User: The target is a porin family protein from a Betaproteobacteria bacterium, possibly just one domain of it, and the binder is an antibody Fv.

Target sequence: MKKWLVAASLVSLCSFAQAESGVFLGLSMQLGGNISARDIGLTAKVVSSNREDRAVLGGGINVYPFGSGPTRVGLDVGAGYQGSRFGAMVGYDLLLGRPTLNAGYVNTSNR

Starting design: VH: EVQLQQSGPELVKPGASVKMSCKASGYTFLLWSMHWVKQKPGQGLEWIGYINPYNGDTKYNEKFKGKATLTSDKSSSTAYMELSSLASEDSAVYYCARSVALHIIRYWGQGTLVTVSA VL: NIMMTQSPSSLAVSAGEKVTMSCKSSQSLYYELTNMDALAWYQQKPGQSPKLLIYWVDERDSGVPDRFTGSGSGTDFTLTISSVQAEDLAVYYCHQYLDDPTFGGGTKLEIK

In silico complex, binder last:
Amino acid sequence: MKKWLVAASLVSLCSFAQAESGVFLGLSMQLGGNISARDIGLTAKVVSSNREDRAVLGGGINVYPFGSGPTRVGLDVGAGYQGSRFGAMVGYDLLLGRPTLNAGYVNTSNR
Amino acid sequence: EVQLQQSGPELVKPGASVKMSCKASGYTFLLWSMHWVKQKPGQGLEWIGYINPYNGDTKYNEKFKGKATLTSDKSSSTAYMELSSLASEDSAVYYCARSVALHIIRYWGQGTLVTVSA
Amino acid sequence: NIMMTQSPSSLAVSAGEKVTMSCKSSQSLYYELTNMDALAWYQQKPGQSPKLLIYWVDERDSGVPDRFTGSGSGTDFTLTISSVQAEDLAVYYCHQYLDDPTFGGGTKLEIK
Repeated sequence: MKKWLVAASLVSLCSFAQAESGVFLGLSMQLGGNISARDIGLTAKVVSSNREDRAVLGGGINVYPFGSGPTRVGLDVGAGYQGSRFGAMVGYDLLLGRPTLNAGYVNTSNR
Repeated sequence: EVQLQQSGPELVKPGASVKMSCKASGYTFLLWSMHWVKQKPGQGLEWIGYINPYNGDTKYNEKFKGKATLTSDKSSSTAYMELSSLASEDSAVYYCARSVALHIIRYWGQGTLVTVSA
Repeated sequence: NIMMTQSPSSLAVSAGEKVTMSCKSSQSLYYELTNMDALAWYQQKPGQSPKLLIYWVDERDSGVPDRFTGSGSGTDFTLTISSVQAEDLAVYYCHQYLDDPTFGGGTKLEIK
């Protein structure tokens, strides 16, 4: 049995305990210092619901490729709100050690 | 705001044990490991170990195994360190400290001075 | 354990001067997951607890003045204070967090 098939099956079995999840794609900004291009980046997160007009929890990967120096990678967790197709989240990057603000597209469903 | 309040100074005799406390406030105690660090007067910093307050797991610097014992109390949000078989080289300031990312230490207590004197 | 070696052990400068201090690790501090080196700098003023200045080599913690900058990679790292102020009197420690934490021996900065 392929491991990802088992993982997908376990996620399906837990679907009642986890609301239908959504995908949050957008921009992330690190807080706690002077803001520069270095602190603005991209994020991809899984959120606790794909419903419109809903408070959500989420987590995912942040990538900060702009500015000088190497591309930085972080792991973000947070909470936010999503409307029709867009959402905003506040988070904390568990690897980079800074709070974040995030705005992005969410693959919401209103049915 | 995050605060780590340590117990007061200790004057102890060689061979005795001492147990000091570190009371945490301003954050969810169970979510973050607590580190302990030794600093002898006029010297550098030496990592002792950490405790995960959620499950009680500990990791120690090999140098301090058998010397230090780390515990915590979930209900009071307090971490403890006990030092056994005290000797003059154990005279130091001992800090508790909390990480903010995997291994980055940002918040420090005020330190507990331990003086071992005959 | 990863050994951390700091130099010089002490130095004295006049206010307004530029200061650099060195930290070397016994092995690379590169952390693949973040694509950065796991190196921090702490300031300890007399009678006080250590204070985090810089982490991930060059990221200033909140409230740390711009005159403090970090640089380096791999095994060689530098803390620079561009214009030293009287309040910068302290011992500065480097610290690695790639593995079990270890600290350098410190660099004592005095202001003439």

How does this design sit on the target?

Model: The structures and outcomes here are all computed, and none is measured. Numbering is sequential along each chain; H: and L: mark heavy and light chain residues, and target residues have no prefix.

In CDR-L1, L:Thr34 and L:Asn35 hydrogen bond to the backbone of Val73 and Thr71, while L:Met36 rests against Arg72 and Leu96. In CDR-L2, L:Trp56 covers Leu95 and Leu96, L:Asp58 forms a salt bridge with Arg38, and L:Glu59 pairs with Arg38, Arg72 and Arg98 while lying near the like-charged Asp39.

From the heavy chain, H:Ala101 and H:Leu102 meet Leu95, H:Trp32 and H:Val100 meet Tyr92, and H:Arg106 bonds to the Gly97 backbone. This design is the reference until a mutant beats it.

User: What does L:T34L do?

Model: L:Thr34 makes a backbone-to-backbone hydrogen bond with Val73 and nestles against Leu95 and Leu96. The mutant is a poorer predicted binder. It cannot be placed reliably on the target, so its contacts are unknown. With the backbones this close, there may be too little room for leucine.

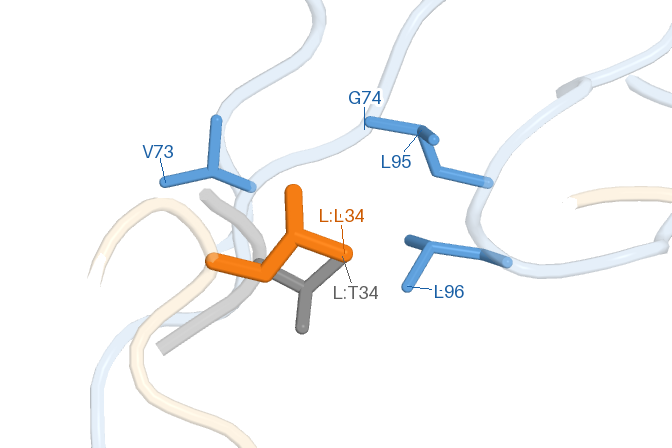
L:T34L overlaid on the reference pose near Val73, Leu95 and Leu96, with the old side chain gray, the new one orange and target residues blue. In every panel, a dashed line is a polar contact in that particular model; only those that persist from model to model count as bonds in the text.

User: And L:W56P?

Model: L:Trp56 lies over Leu95 and Leu96 and hydrogen bonds to the Leu95 backbone. Predicted affinity falls with proline, and no dependable binding mode emerges. Proline has neither the broad ring nor its NH donor, and it may also distort the loop.

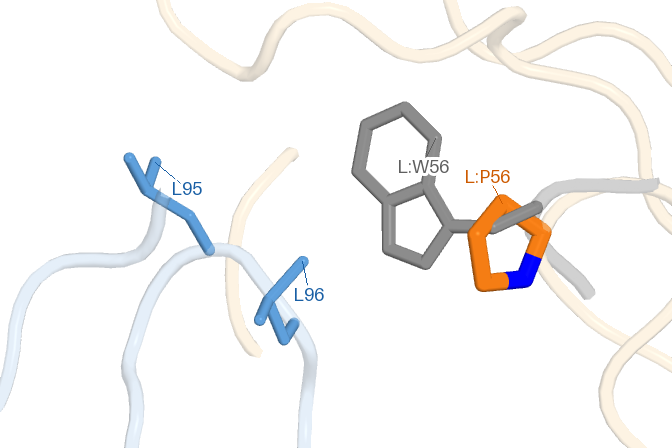
L:W56P overlaid on the reference pose, with Leu95 and Leu96.

User: What about L:W56L at the same spot?

Model: This replaces the same tryptophan on Leu95 and Leu96, and it also underperforms in silico, with an uncertain placement. Leucine is hydrophobic and spares the backbone proline's constraint, so the likely common cause is loss of the indole's surface, its hydrogen bond, or both.

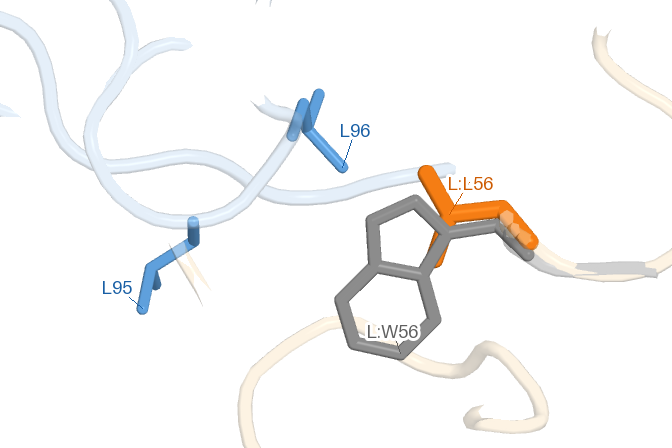
L:W56L overlaid on the reference pose, beside Leu95 and Leu96.

User: How does H:L102A fare?

Model: H:Leu102, in CDR-H3, leans on Leu95. Predicted binding is weaker with alanine, and the model settles on no trustworthy arrangement. A methyl group probably cannot supply the nonpolar contact that the longer side chain makes.

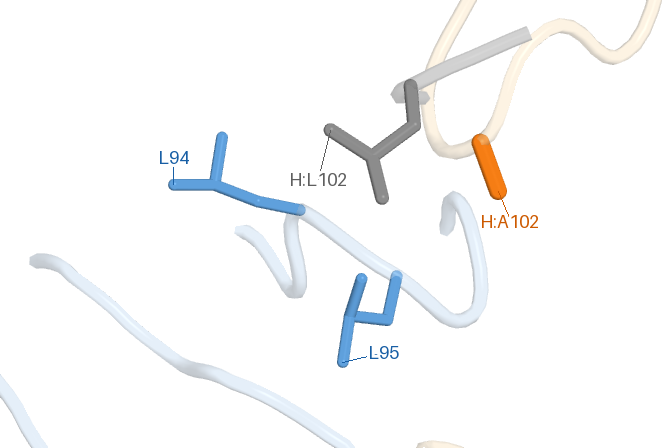
H:L102A shown with Leu94 and Leu95.

User: What happens with L:N35S?

Model: L:Asn35 hydrogen bonds to the backbone of Thr71, in a target loop. Serine makes a poorer predicted binder, with no reliable structure of the complex. It can form hydrogen bonds too, but is plausibly too short to reach this partner.

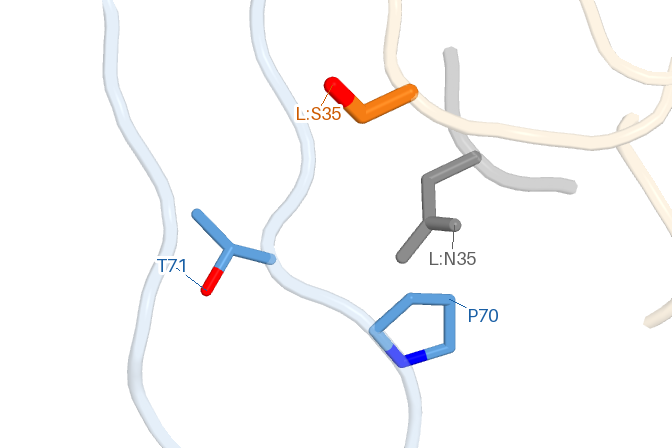
L:N35S next to Pro70 and Thr71.

User: And L:L33F?

Model: L:Leu33, in CDR-L1, only grazes Val73 and Leu95. Predicted affinity rises, and this mutant becomes the reference. Phenylalanine settles against both residues, suggesting that the larger ring fills a hydrophobic gap between the target's strand and its neighboring loop.

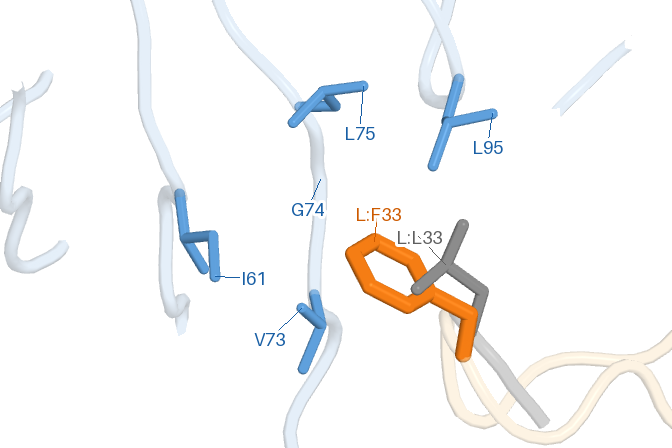
L:L33F with the earlier binder overlaid on the new pose, near Val73, Gly74, Leu75 and Leu95.

User: What does L:D99E change?

Model: L:Asp99, in CDR-L3, has no consistent contact with the target. Predicted binding is about the same, so the reference stays. Glutamate merely brushes Met1, and the added reach apparently finds no useful partner.

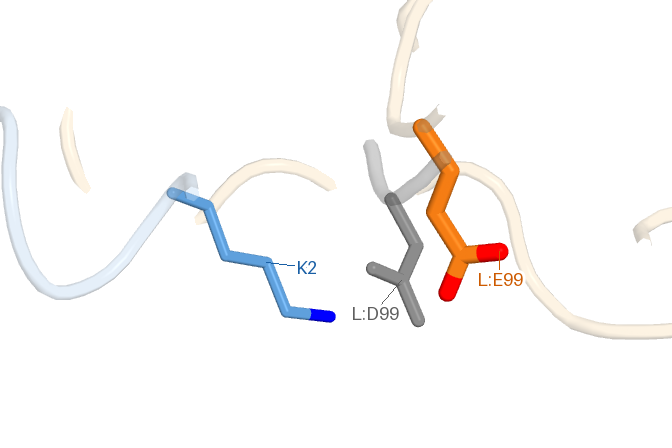
L:D99E shown with Lys2.

User: How about L:Y31L?

Model: L:Tyr31, in CDR-L1, makes only a glancing contact with Met1. The mutant underperforms in silico, and its position on the target is unresolved. So faint a contact doesn't explain that result, though the ring might help shape the binder's loop.

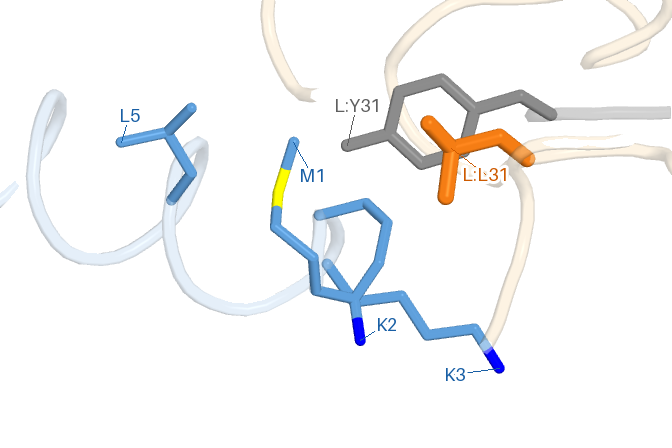
L:Y31L near Met1, Lys2, Lys3 and Leu5.

User: What about L:D99S?

Model: This takes the charge off L:Asp99, which has no regular partner on the target. Predicted affinity is essentially unchanged, and the reference is kept. Serine finds no lasting contact either, and elsewhere the hydrogen bond from H:Val100 to Tyr92 disappears. The charge at L:99 seems to matter little.

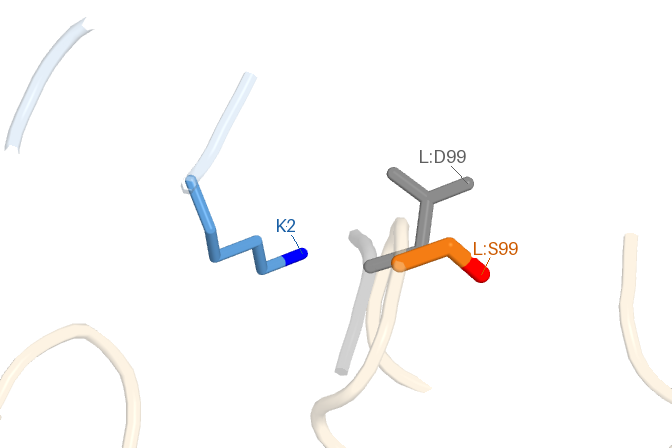
L:D99S shown with Lys2.

User: What does H:V100I do?

Model: H:Val100, in CDR-H3, hydrogen bonds to Tyr92 through its backbone. The mutant outperforms the reference in silico and takes its place. Isoleucine keeps that bond, while H:Arg106 loses its bond to Gly97. These contacts don't account for the gain; a slightly larger branched side chain may simply seat the loop better.

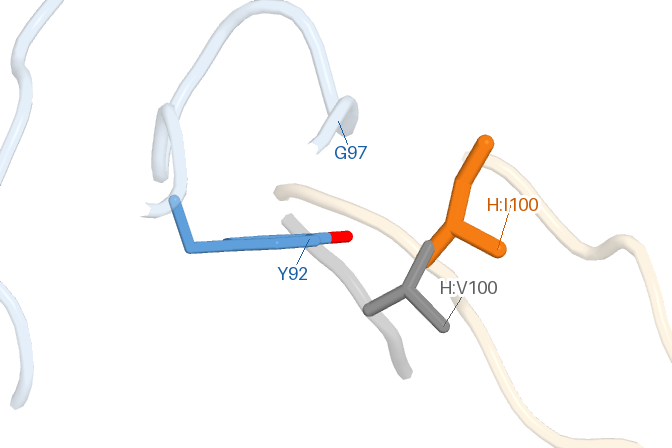
H:V100I with Tyr92 and Gly97.

User: And L:F33P?

Model: L:Phe33 sits against Val73 and Leu95. Predicted binding is weaker with proline. It just skims Val73, and the binder shifts on the target. Besides losing the ring's contact, the edit may bend the backbone right beside the bond between L:Thr34 and Val73.

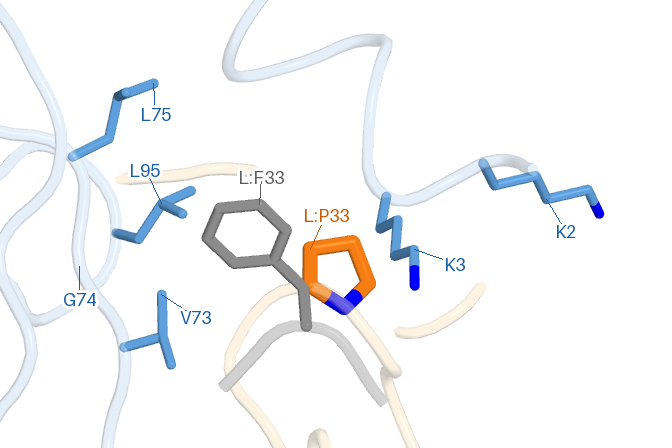
L:F33P with Val73, Gly74, Leu75 and Leu95, along with Lys2 and Lys3.

User: How does L:M36L turn out?

Model: L:Met36 touches Arg72 and Leu96. The mutant is a better predicted binder and becomes the reference. Leucine keeps only the Arg72 contact, but L:Tyr31 now reaches Leu95, and L:Phe33 extends onto Gly74 and Leu75. The shorter side chain probably lets CDR-L1 as a whole lie closer to the target.

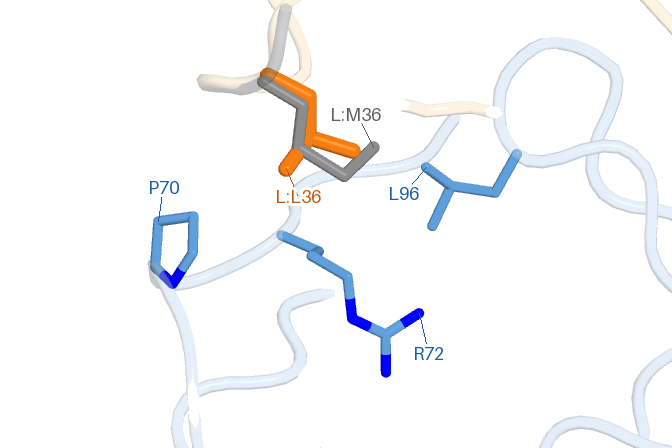
L:M36L among Pro70, Arg72 and Leu96.

User: What does L:N35S do in this background?

Model: L:Asn35 still bonds to the Thr71 backbone in the reference. Predicted affinity falls sharply. Serine only brushes Pro70, Thr71 and Val73, and the hydrogen bond is gone; a new contact between L:Leu36 and Pro70 does not compensate. This supports the idea that the position needs asparagine's reach.

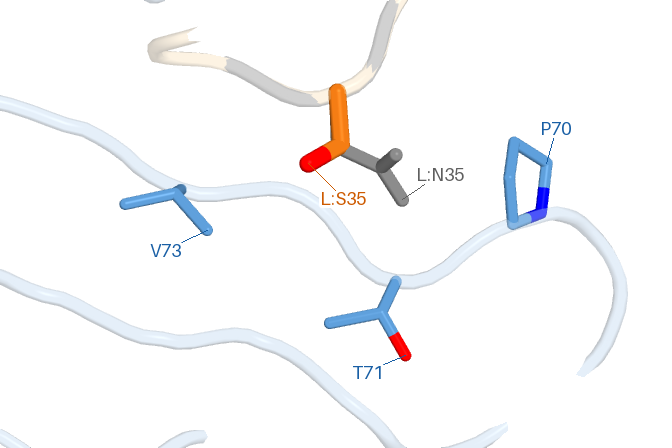
L:N35S with Pro70, Thr71 and Val73.

User: What about L:L36Y?

Model: L:Leu36 rests on Arg72. With tyrosine, predicted binding is much weaker. The ring contacts Pro70 and Arg72 and the residue hydrogen bonds to Arg38, but L:Glu59 loses its close packing with Arg98. The added bulk may disturb the neighboring charged cluster, costing more than the new bond returns.

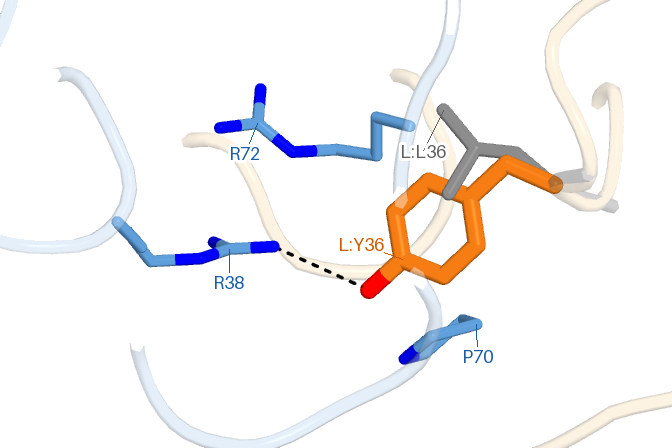
L:L36Y with the earlier binder overlaid on the new pose, near Arg38, Pro70 and Arg72.

User: And L:F33L?

Model: L:Phe33 now spans Val73, Gly74, Leu75 and Leu95. Restoring leucine leaves predicted affinity about level, so the reference keeps phenylalanine. Leucine only grazes Val73 and Leu95, and L:Tyr31 comes away from Leu95. The contacts don't explain the tie; perhaps the ring matters less once H:V100I and L:M36L are present.

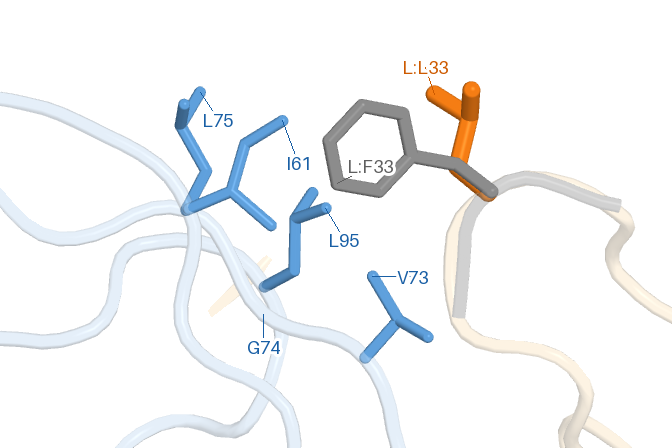
L:F33L near Val73, Gly74, Leu75 and Leu95.

User: What happens with L:T34I?

Model: L:Thr34 still pairs its backbone with Val73 and touches Leu95 and Leu96. The mutant is a far poorer predicted binder, with no credible placement. Isoleucine retains threonine's branching, but like leucine it is larger and has no hydroxyl, so crowding or loss of that polar group could explain both results.

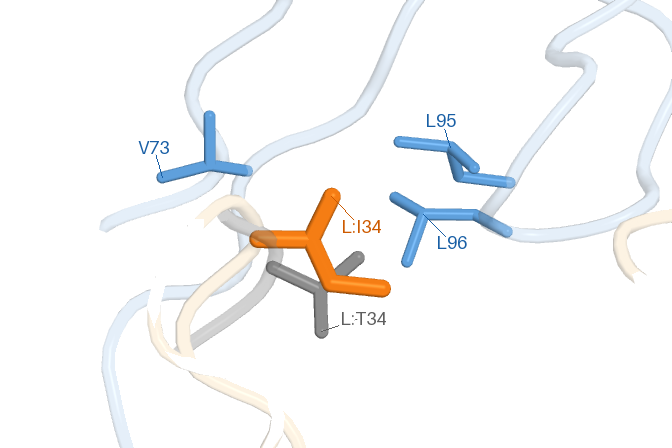
L:T34I overlaid on the reference pose, with Val73, Leu95 and Leu96.

User: Which design comes out best overall?

Model: The one carrying L:L33F + H:V100I + L:M36L. It is a far better predicted binder than the start, and its interface is modelled with confidence.

Final design: VH: EVQLQQSGPELVKPGASVKMSCKASGYTFLLWSMHWVKQKPGQGLEWIGYINPYNGDTKYNEKFKGKATLTSDKSSSTAYMELSSLASEDSAVYYCARSIALHIIRYWGQGTLVTVSA VL: NIMMTQSPSSLAVSAGEKVTMSCKSSQSLYYEFTNLDALAWYQQKPGQSPKLLIYWVDERDSGVPDRFTGSGSGTDFTLTISSVQAEDLAVYYCHQYLDDPTFGGGTKLEIK

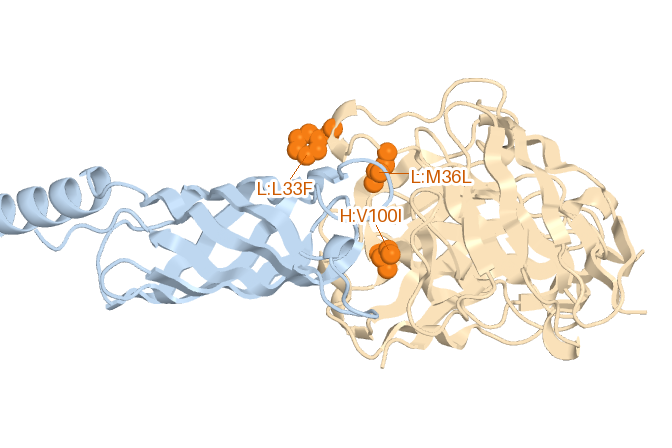
The whole final complex, with the target pale blue, the binder pale orange and the side chains that differ from the start as orange spheres.

User: So what does this target want from a binder?

Model: The predictions favor hydrophobic cover for Leu95 and Leu96, together with hydrogen bonds to the target's backbone. That means tryptophan at L:56 and leucine rather than alanine at H:102, along with a small threonine at L:34 pairing with Val73 and an asparagine at L:35 reaching Thr71.

Around that core, they favor tyrosine at L:31, a compact leucine at L:36 against Arg72, and isoleucine at H:100 near Tyr92. Phenylalanine suits L:33, although leucine does about as well in the final background, and L:99 tolerates both replacements tried. L:Asp58 and L:Glu59 complement the target's arginines, but no edit tests them.

The changes to avoid are larger hydrophobic residues at L:34, a shorter side chain at L:35, a bulky ring at L:36, proline at L:33, and loss of the aromatic ring at L:31 or L:56.